Designing a minibinder against a Paenibacillus response regulator

The starting design is a 64-residue minibinder that lays two helices against a response regulator from Paenibacillus, or possibly a single domain of that protein. All structures here are generated by a model, and every effect on binding is a prediction from assessing those interfaces, with nothing measured.

Target sequence: MLVLKKKLLIVDDQYAIRKLLEEMFRSEDYETFEACNGEQALQLLDQEAPDLVLLDMKMPGLSGLELIDMIGQRERKTIVVVITAYKELELVQRTNQFEPTMEFAKPFDIYEVKDAVRDLLHMDAVVI

Starting binder sequence: SDERLMEFAKELLRDVMKEFEEYKKEHPGDKDNKDEIEEYKELIAHLRKALVQLEKEQKKKQAQ

This is the structural model for those sequences.
């Protein structure tokens, strides 16, 4: 039976982090999309309807906090995983309007992030 | 595979370190570039941690 790929949106202004995350999730199970700022992320959210967003809070322009709230205001449920510096994690917890599903500090553990994404997407919930 | 990811991360780390060295040469002792220096250091730390994790996992697969 053909299994549909899960769509991951990677939002980080650091190209090397985006490429590391893309390579981490390179497989038949995932299709990845990249955004280097909040505006690109919003466009891809509308265009591709990703299942999960990997988001750095520190970005030029639209902040990660604003993006989390804008994602949460949408009707479609999107899983949000924050990967950011410790100083930014405190800010996420203070918003309280919309909380990310999970948070990781930089530098992150590759296997913890990979396992969390698989678990949050309920990979066994895909037909097969 | 983890082996492909490890080689990718090694190449990426080399590229980032080369960029950092070039950045430092272009901005020697510049007080206004502290944020950029910290961003490079954080990025390098990410890539080094990734490599350490991948190397540890590879050793576990080889150990008995």

The binder's first helix runs along the target helix that carries Y15, A16, K19, E23 and M24. Binder L5, F8 and L12 supply nonpolar contact, while R4 forms a salt bridge with target E23, and D2 and E19 hydrogen-bond to target Y111 and Y15, respectively. On the second helix, binder L43 meets target A16 and I17, and H46 sits between I17 and the target's K106–F108 loop. Binder K49, A50, Q53, L54 and E57 continue the interface across target P107, D109, I110 and Y111.

Each round modifies the running best, initially this design, and is compared with it. Substitutions always refer to the binder.

1. What happens when H46→W puts a larger ring on the second helix? Prediction: the design is less likely to bind, by the model. Histidine touches target I17, K106, P107 and F108. Tryptophan gives up K106, reaches L20 and I110, and hydrogen-bonds to the F108 backbone. The first helix also gains contact with target L20, but binder K49 loses its hydrogen bond to the P107 backbone. The bulky ring may sit awkwardly against the loop despite its wider reach. H46 stays.

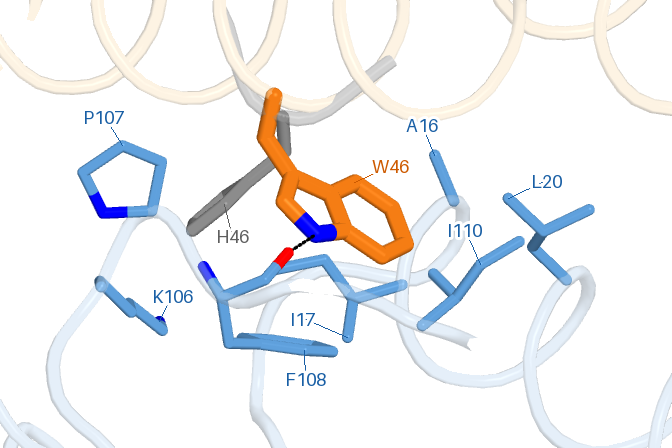
H46→W near target I17, L20, P107, F108 and I110, with the old side chain in gray, the new one in orange and target residues in blue. The close-ups each come from a single predicted structure, whose polar contacts are dashed; the description keeps to bonds found in a majority of the models.

2. How does the first helix respond to the shorter side chain of L5→V? Prediction: the substitution impairs binding. Leucine spans target E23, M24 and I110, whereas valine reaches only E23 and M24. Binder D2 also stops resting against target Y111, although H46 and Q53 make new contacts. Valine branches close to the backbone, which probably limits its reach and suits a helix less well. L5 is retained.

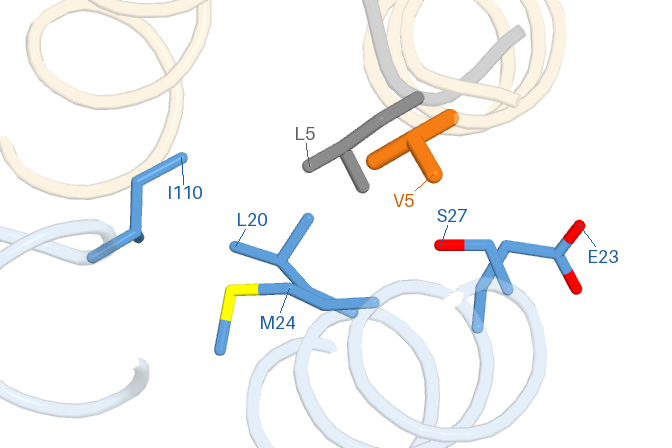
L5→V beside target L20, E23, M24 and I110.

3. Does it matter if L12→I moves the branch point of another first-helix leucine? Prediction: binding becomes less likely in the model. Isoleucine keeps leucine's contact with target A16 and adds K19, and binder H46 gains a hydrogen bond to the target's F108 backbone. These contacts do not explain the decline, though isoleucine's weaker preference for helices might contribute. The running best keeps L12.

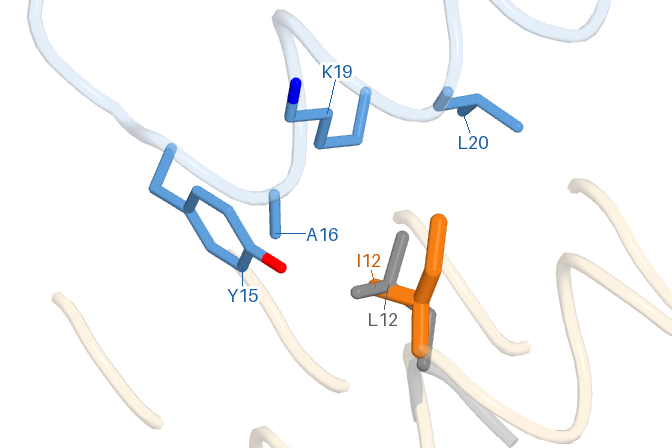
L12→I with target Y15, A16, K19 and L20.

4. What comes of shortening an acid on the second helix with E42→D? Prediction: binding is essentially unchanged. Neither side chain makes a lasting contact with the target, and the negative charge is preserved, so the interface presumably has little to respond to. The hydrogen bond from binder H46 to target F108 appears again without a clear benefit. The substitution is not adopted.

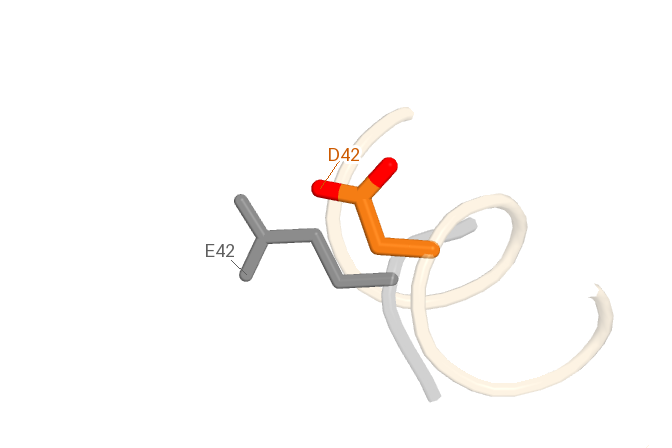
E42→D, with no target residue near enough to be drawn.

5. What if H46→D replaces the histidine ring with a short acid? Prediction: the design is about as likely to bind as before. Aspartate keeps contact with target I17, K106 and P107 but loses F108, while binder L12 picks up target K19. A negative charge near K106 could be accommodating, though no salt bridge is seen. The position apparently does not require a ring, but the running best remains the starting design.

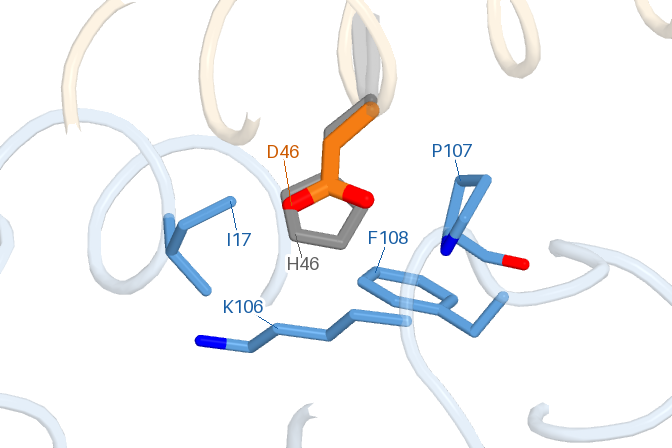
H46→D among target I17, K106, P107 and F108.

6. How do L5→I and E19→D fare together on the first helix? Prediction: the pair impairs binding. Like valine, isoleucine at position 5 touches target E23 and M24 but misses I110. Binder D19 preserves the hydrogen bond to target Y15 while losing the snug contact that the longer glutamate makes with it. Binder R4 and H46 gain contacts elsewhere. Either substitution could be responsible for the decline, and neither is carried forward.

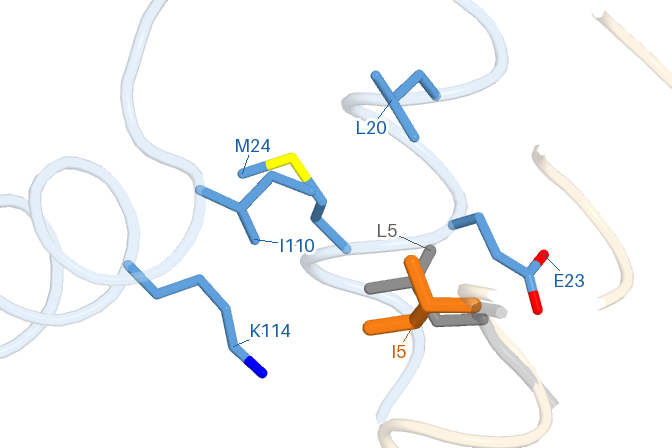
L5→I near target L20, E23, M24, I110 and K114.

7. What follows from F8→L on the first helix combined with A45→I on the second? Prediction: the design is more likely to bind, by the model. Phenylalanine lies against target K19 and E23, while leucine here touches only E23. Binder L12 now meets K19, and L5 reaches target L20. Neither alanine nor isoleucine at position 45 contacts the target consistently, and binder K49 loses its hydrogen bond to P107 as A50 loses I110. A smaller residue 8 may let its neighbours settle closer, but the two substitutions cannot be credited separately. Both enter the running best.

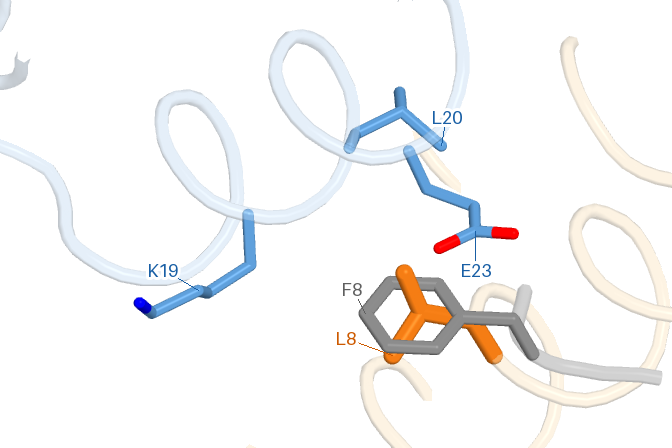
F8→L alongside target K19, L20 and E23.

8. What is the effect of pairing L5→I with K49→L, which removes a charge from the second helix? Prediction: modelled binding is impaired. Residue 5 keeps target E23 and M24 but loses L20 and I110, and binder D2 loses its hydrogen bond to Y111. Leucine at position 49 rests against target P107 much as lysine does, and binder Q53 gains contact with I110. The recurring loss of reach casts suspicion on isoleucine, although this round does not isolate it. Both substitutions are dropped.

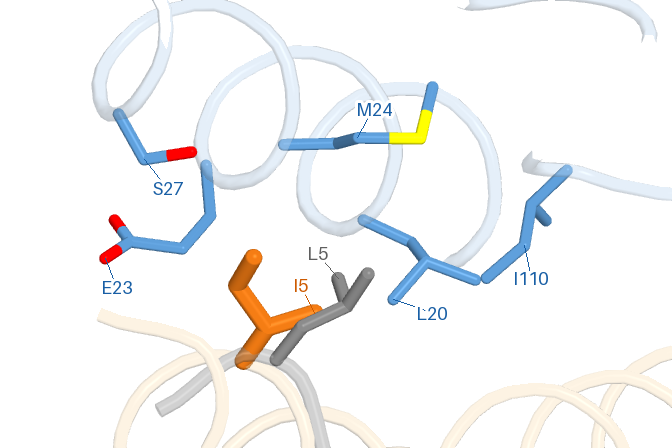
L5→I with target L20, E23, M24 and I110 around it.

9. How does the same position respond to the much larger side chain of L5→W? Prediction: the design is far less likely to bind. Tryptophan retains target E23, M24 and I110, extends to Y111 and K114, and trades leucine's contact with L20 for a hydrogen bond to its backbone. Binder K49, A50 and Q53 gain contacts too. None of this accounts for so large a decline, but one possibility is that the double ring fits only at the cost of strain. L5 remains.

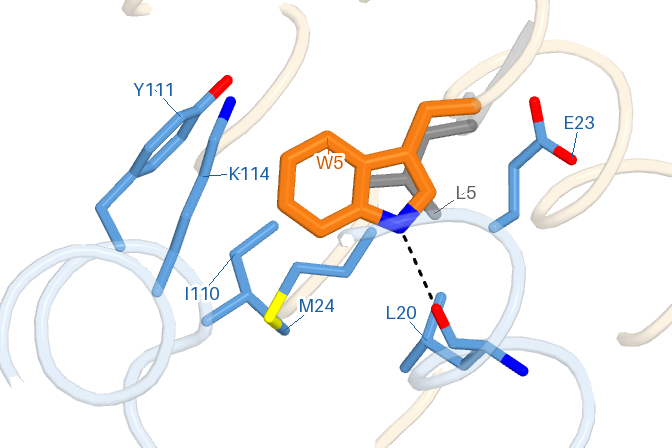
L5→W amid target L20, E23, M24, I110, Y111 and K114.

10. What does a flexible, neutral amide do beside the target loop in H46→Q? Prediction: the substitution improves binding. Glutamine keeps target I17, P107 and F108, along with the hydrogen bond to the F108 backbone that histidine makes in the running best, and lets go of K106. Binder I45 now touches P107, and K49 regains its hydrogen bond to the P107 backbone and meets F108, while L5 loses target L20. Glutamine may combine enough length with a slimmer shape, allowing the helix to settle along the loop. Q46 joins L8 and I45 in the running best.

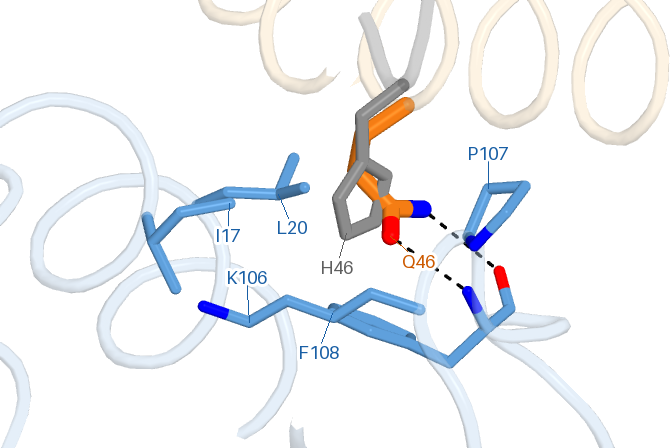
H46→Q next to target I17, K106, P107 and F108.

11. What happens with two aromatic rings on the first helix, L5→F and L8→F? Prediction: there is no appreciable change in binding. In the running best, L5 touches only target E23 and M24; phenylalanine adds L20 and I110. Either residue at position 8 meets K19 and E23. Binder E19 hydrogen-bonds to target Y15, but D2 loses both its hydrogen bond to Y111 and a salt bridge with K114. The gains and losses may cancel. Both leucines stay.

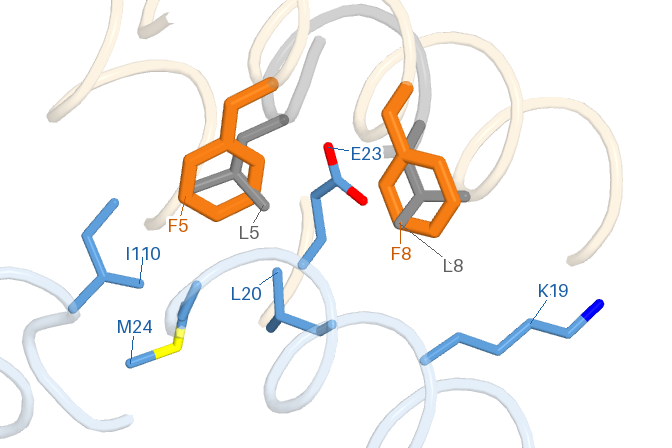
L5→F and L8→F against target K19, L20, E23, M24 and I110.

12. How does the second helix fare with E39→M and I45→A? Prediction: the likelihood of binding stays about level. Glutamate's salt bridge with target K58 gives way to a methionine contact with Q14, and binder L43 shifts from target A16 to Q14. Alanine only grazes P107, which isoleucine rests against. Neither the salt bridge nor bulk at position 45 appears essential, though the new contacts could be compensating. The running best is unchanged.

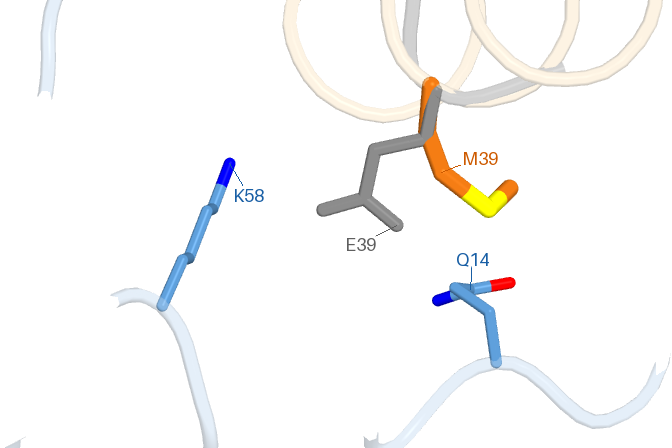
E39→M near target Q14 and K58.

13. What about Q53→R with L54→Y, two larger side chains farther along the second helix? Prediction: the combination makes binding less likely. Glutamine touches target D109, I110 and Y111, hydrogen-bonding to D109 and the I110 backbone. Arginine forms a salt bridge with D109 and keeps Y111, but loses I110 altogether. Tyrosine also abandons leucine's contact with I110 and only brushes Y111, and binder D2 loses its salt bridge with target K114. Uncovering the nonpolar I110 plausibly costs more than the new charge pair returns, though the blame cannot be divided. Neither substitution is kept.

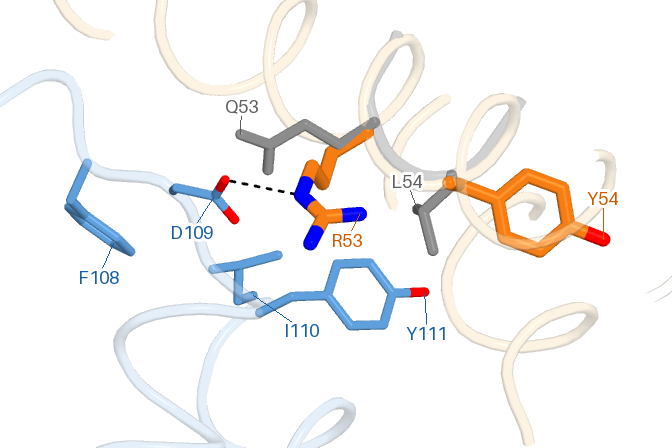
Q53→R and L54→Y by target F108, D109, I110 and Y111.

14. Does the kind of positive charge matter on the first helix, as in R4→K? Prediction: binding is much the same. Arginine forms a salt bridge with target E23 but also lies near the positively charged R26. Lysine has only marginal contact with E23 and no close approach to R26, so an attraction and a repulsion may disappear together. R4 is retained.

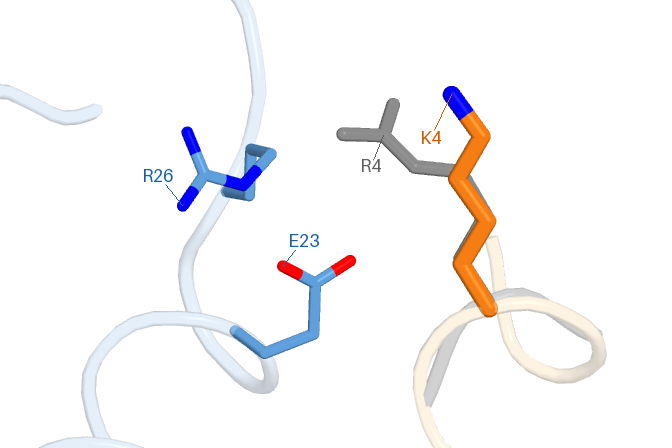
R4→K with target E23 and R26.

15. What results when Q53→E turns an amide into an acid of similar shape? Prediction: the model finds little difference in binding. Glutamate keeps the contacts with target D109, I110 and Y111 and the hydrogen bond to the I110 backbone. The hydrogen bond to D109 becomes a close meeting of like charges, and binder K49 loses its bond to the P107 backbone. The tolerance suggests that shape and backbone bonding matter more here than charge. Q53 stays.

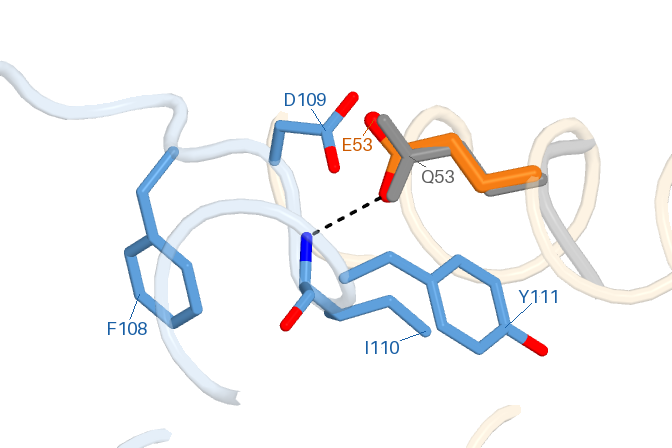
Q53→E beside target F108, D109, I110 and Y111.

16. What does trimming one carbon with I45→V do on the second helix? Prediction: binding is effectively unaltered. Valine rests against target P107 just as isoleucine does, and the other contacts persist. The extra carbon seems to add little against the proline ring. The running best keeps I45.

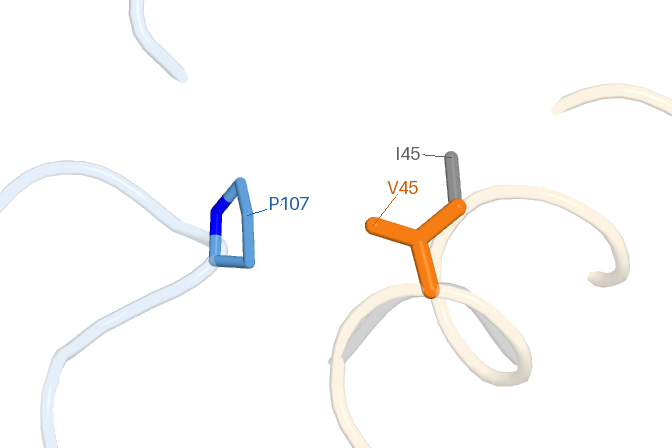
I45→V next to target P107.

The best design overall comes from round 10 and carries F8→L, A45→I and H46→Q. By the model, it is far more likely to bind than the starting design, and its interface is predicted with confidence.

Final binder sequence: SDERLMELAKELLRDVMKEFEEYKKEHPGDKDNKDEIEEYKELIIQLRKALVQLEKEQKKKQAQ

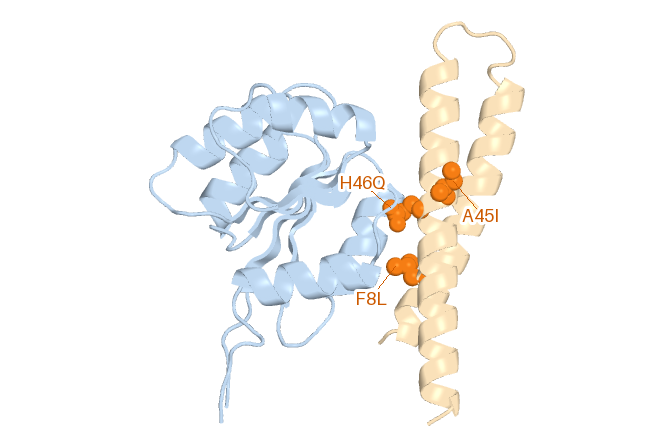
The final complex, with the target in pale blue, the binder in pale orange and the side chains that differ from the start as orange spheres.

The predictions favor a binder that covers both the target's A16–M24 stretch and its P107–Y111 segment with moderately sized side chains. On the first helix, that means leucines at binder positions 5, 8 and 12, facing target A16, K19, E23 and M24. Phenylalanines at 5 and 8 are tolerated together. Valine or tryptophan at 5 and isoleucine at 12 are disfavored, as are both combinations containing isoleucine at 5.

On the second helix, the model favors glutamine at 46, touching target I17 and P107 and hydrogen-bonding to the F108 backbone, and disfavors tryptophan there. Position 45 accepts isoleucine or valine against P107. Glutamine or glutamate at 53 bonds to the I110 backbone while L54 covers its side chain, and arginine with tyrosine at these positions is best avoided. The charge pairs made by binder R4 and E39 appear negotiable. Throughout, the predictions favor side chains that fit this surface over those that merely touch more of it.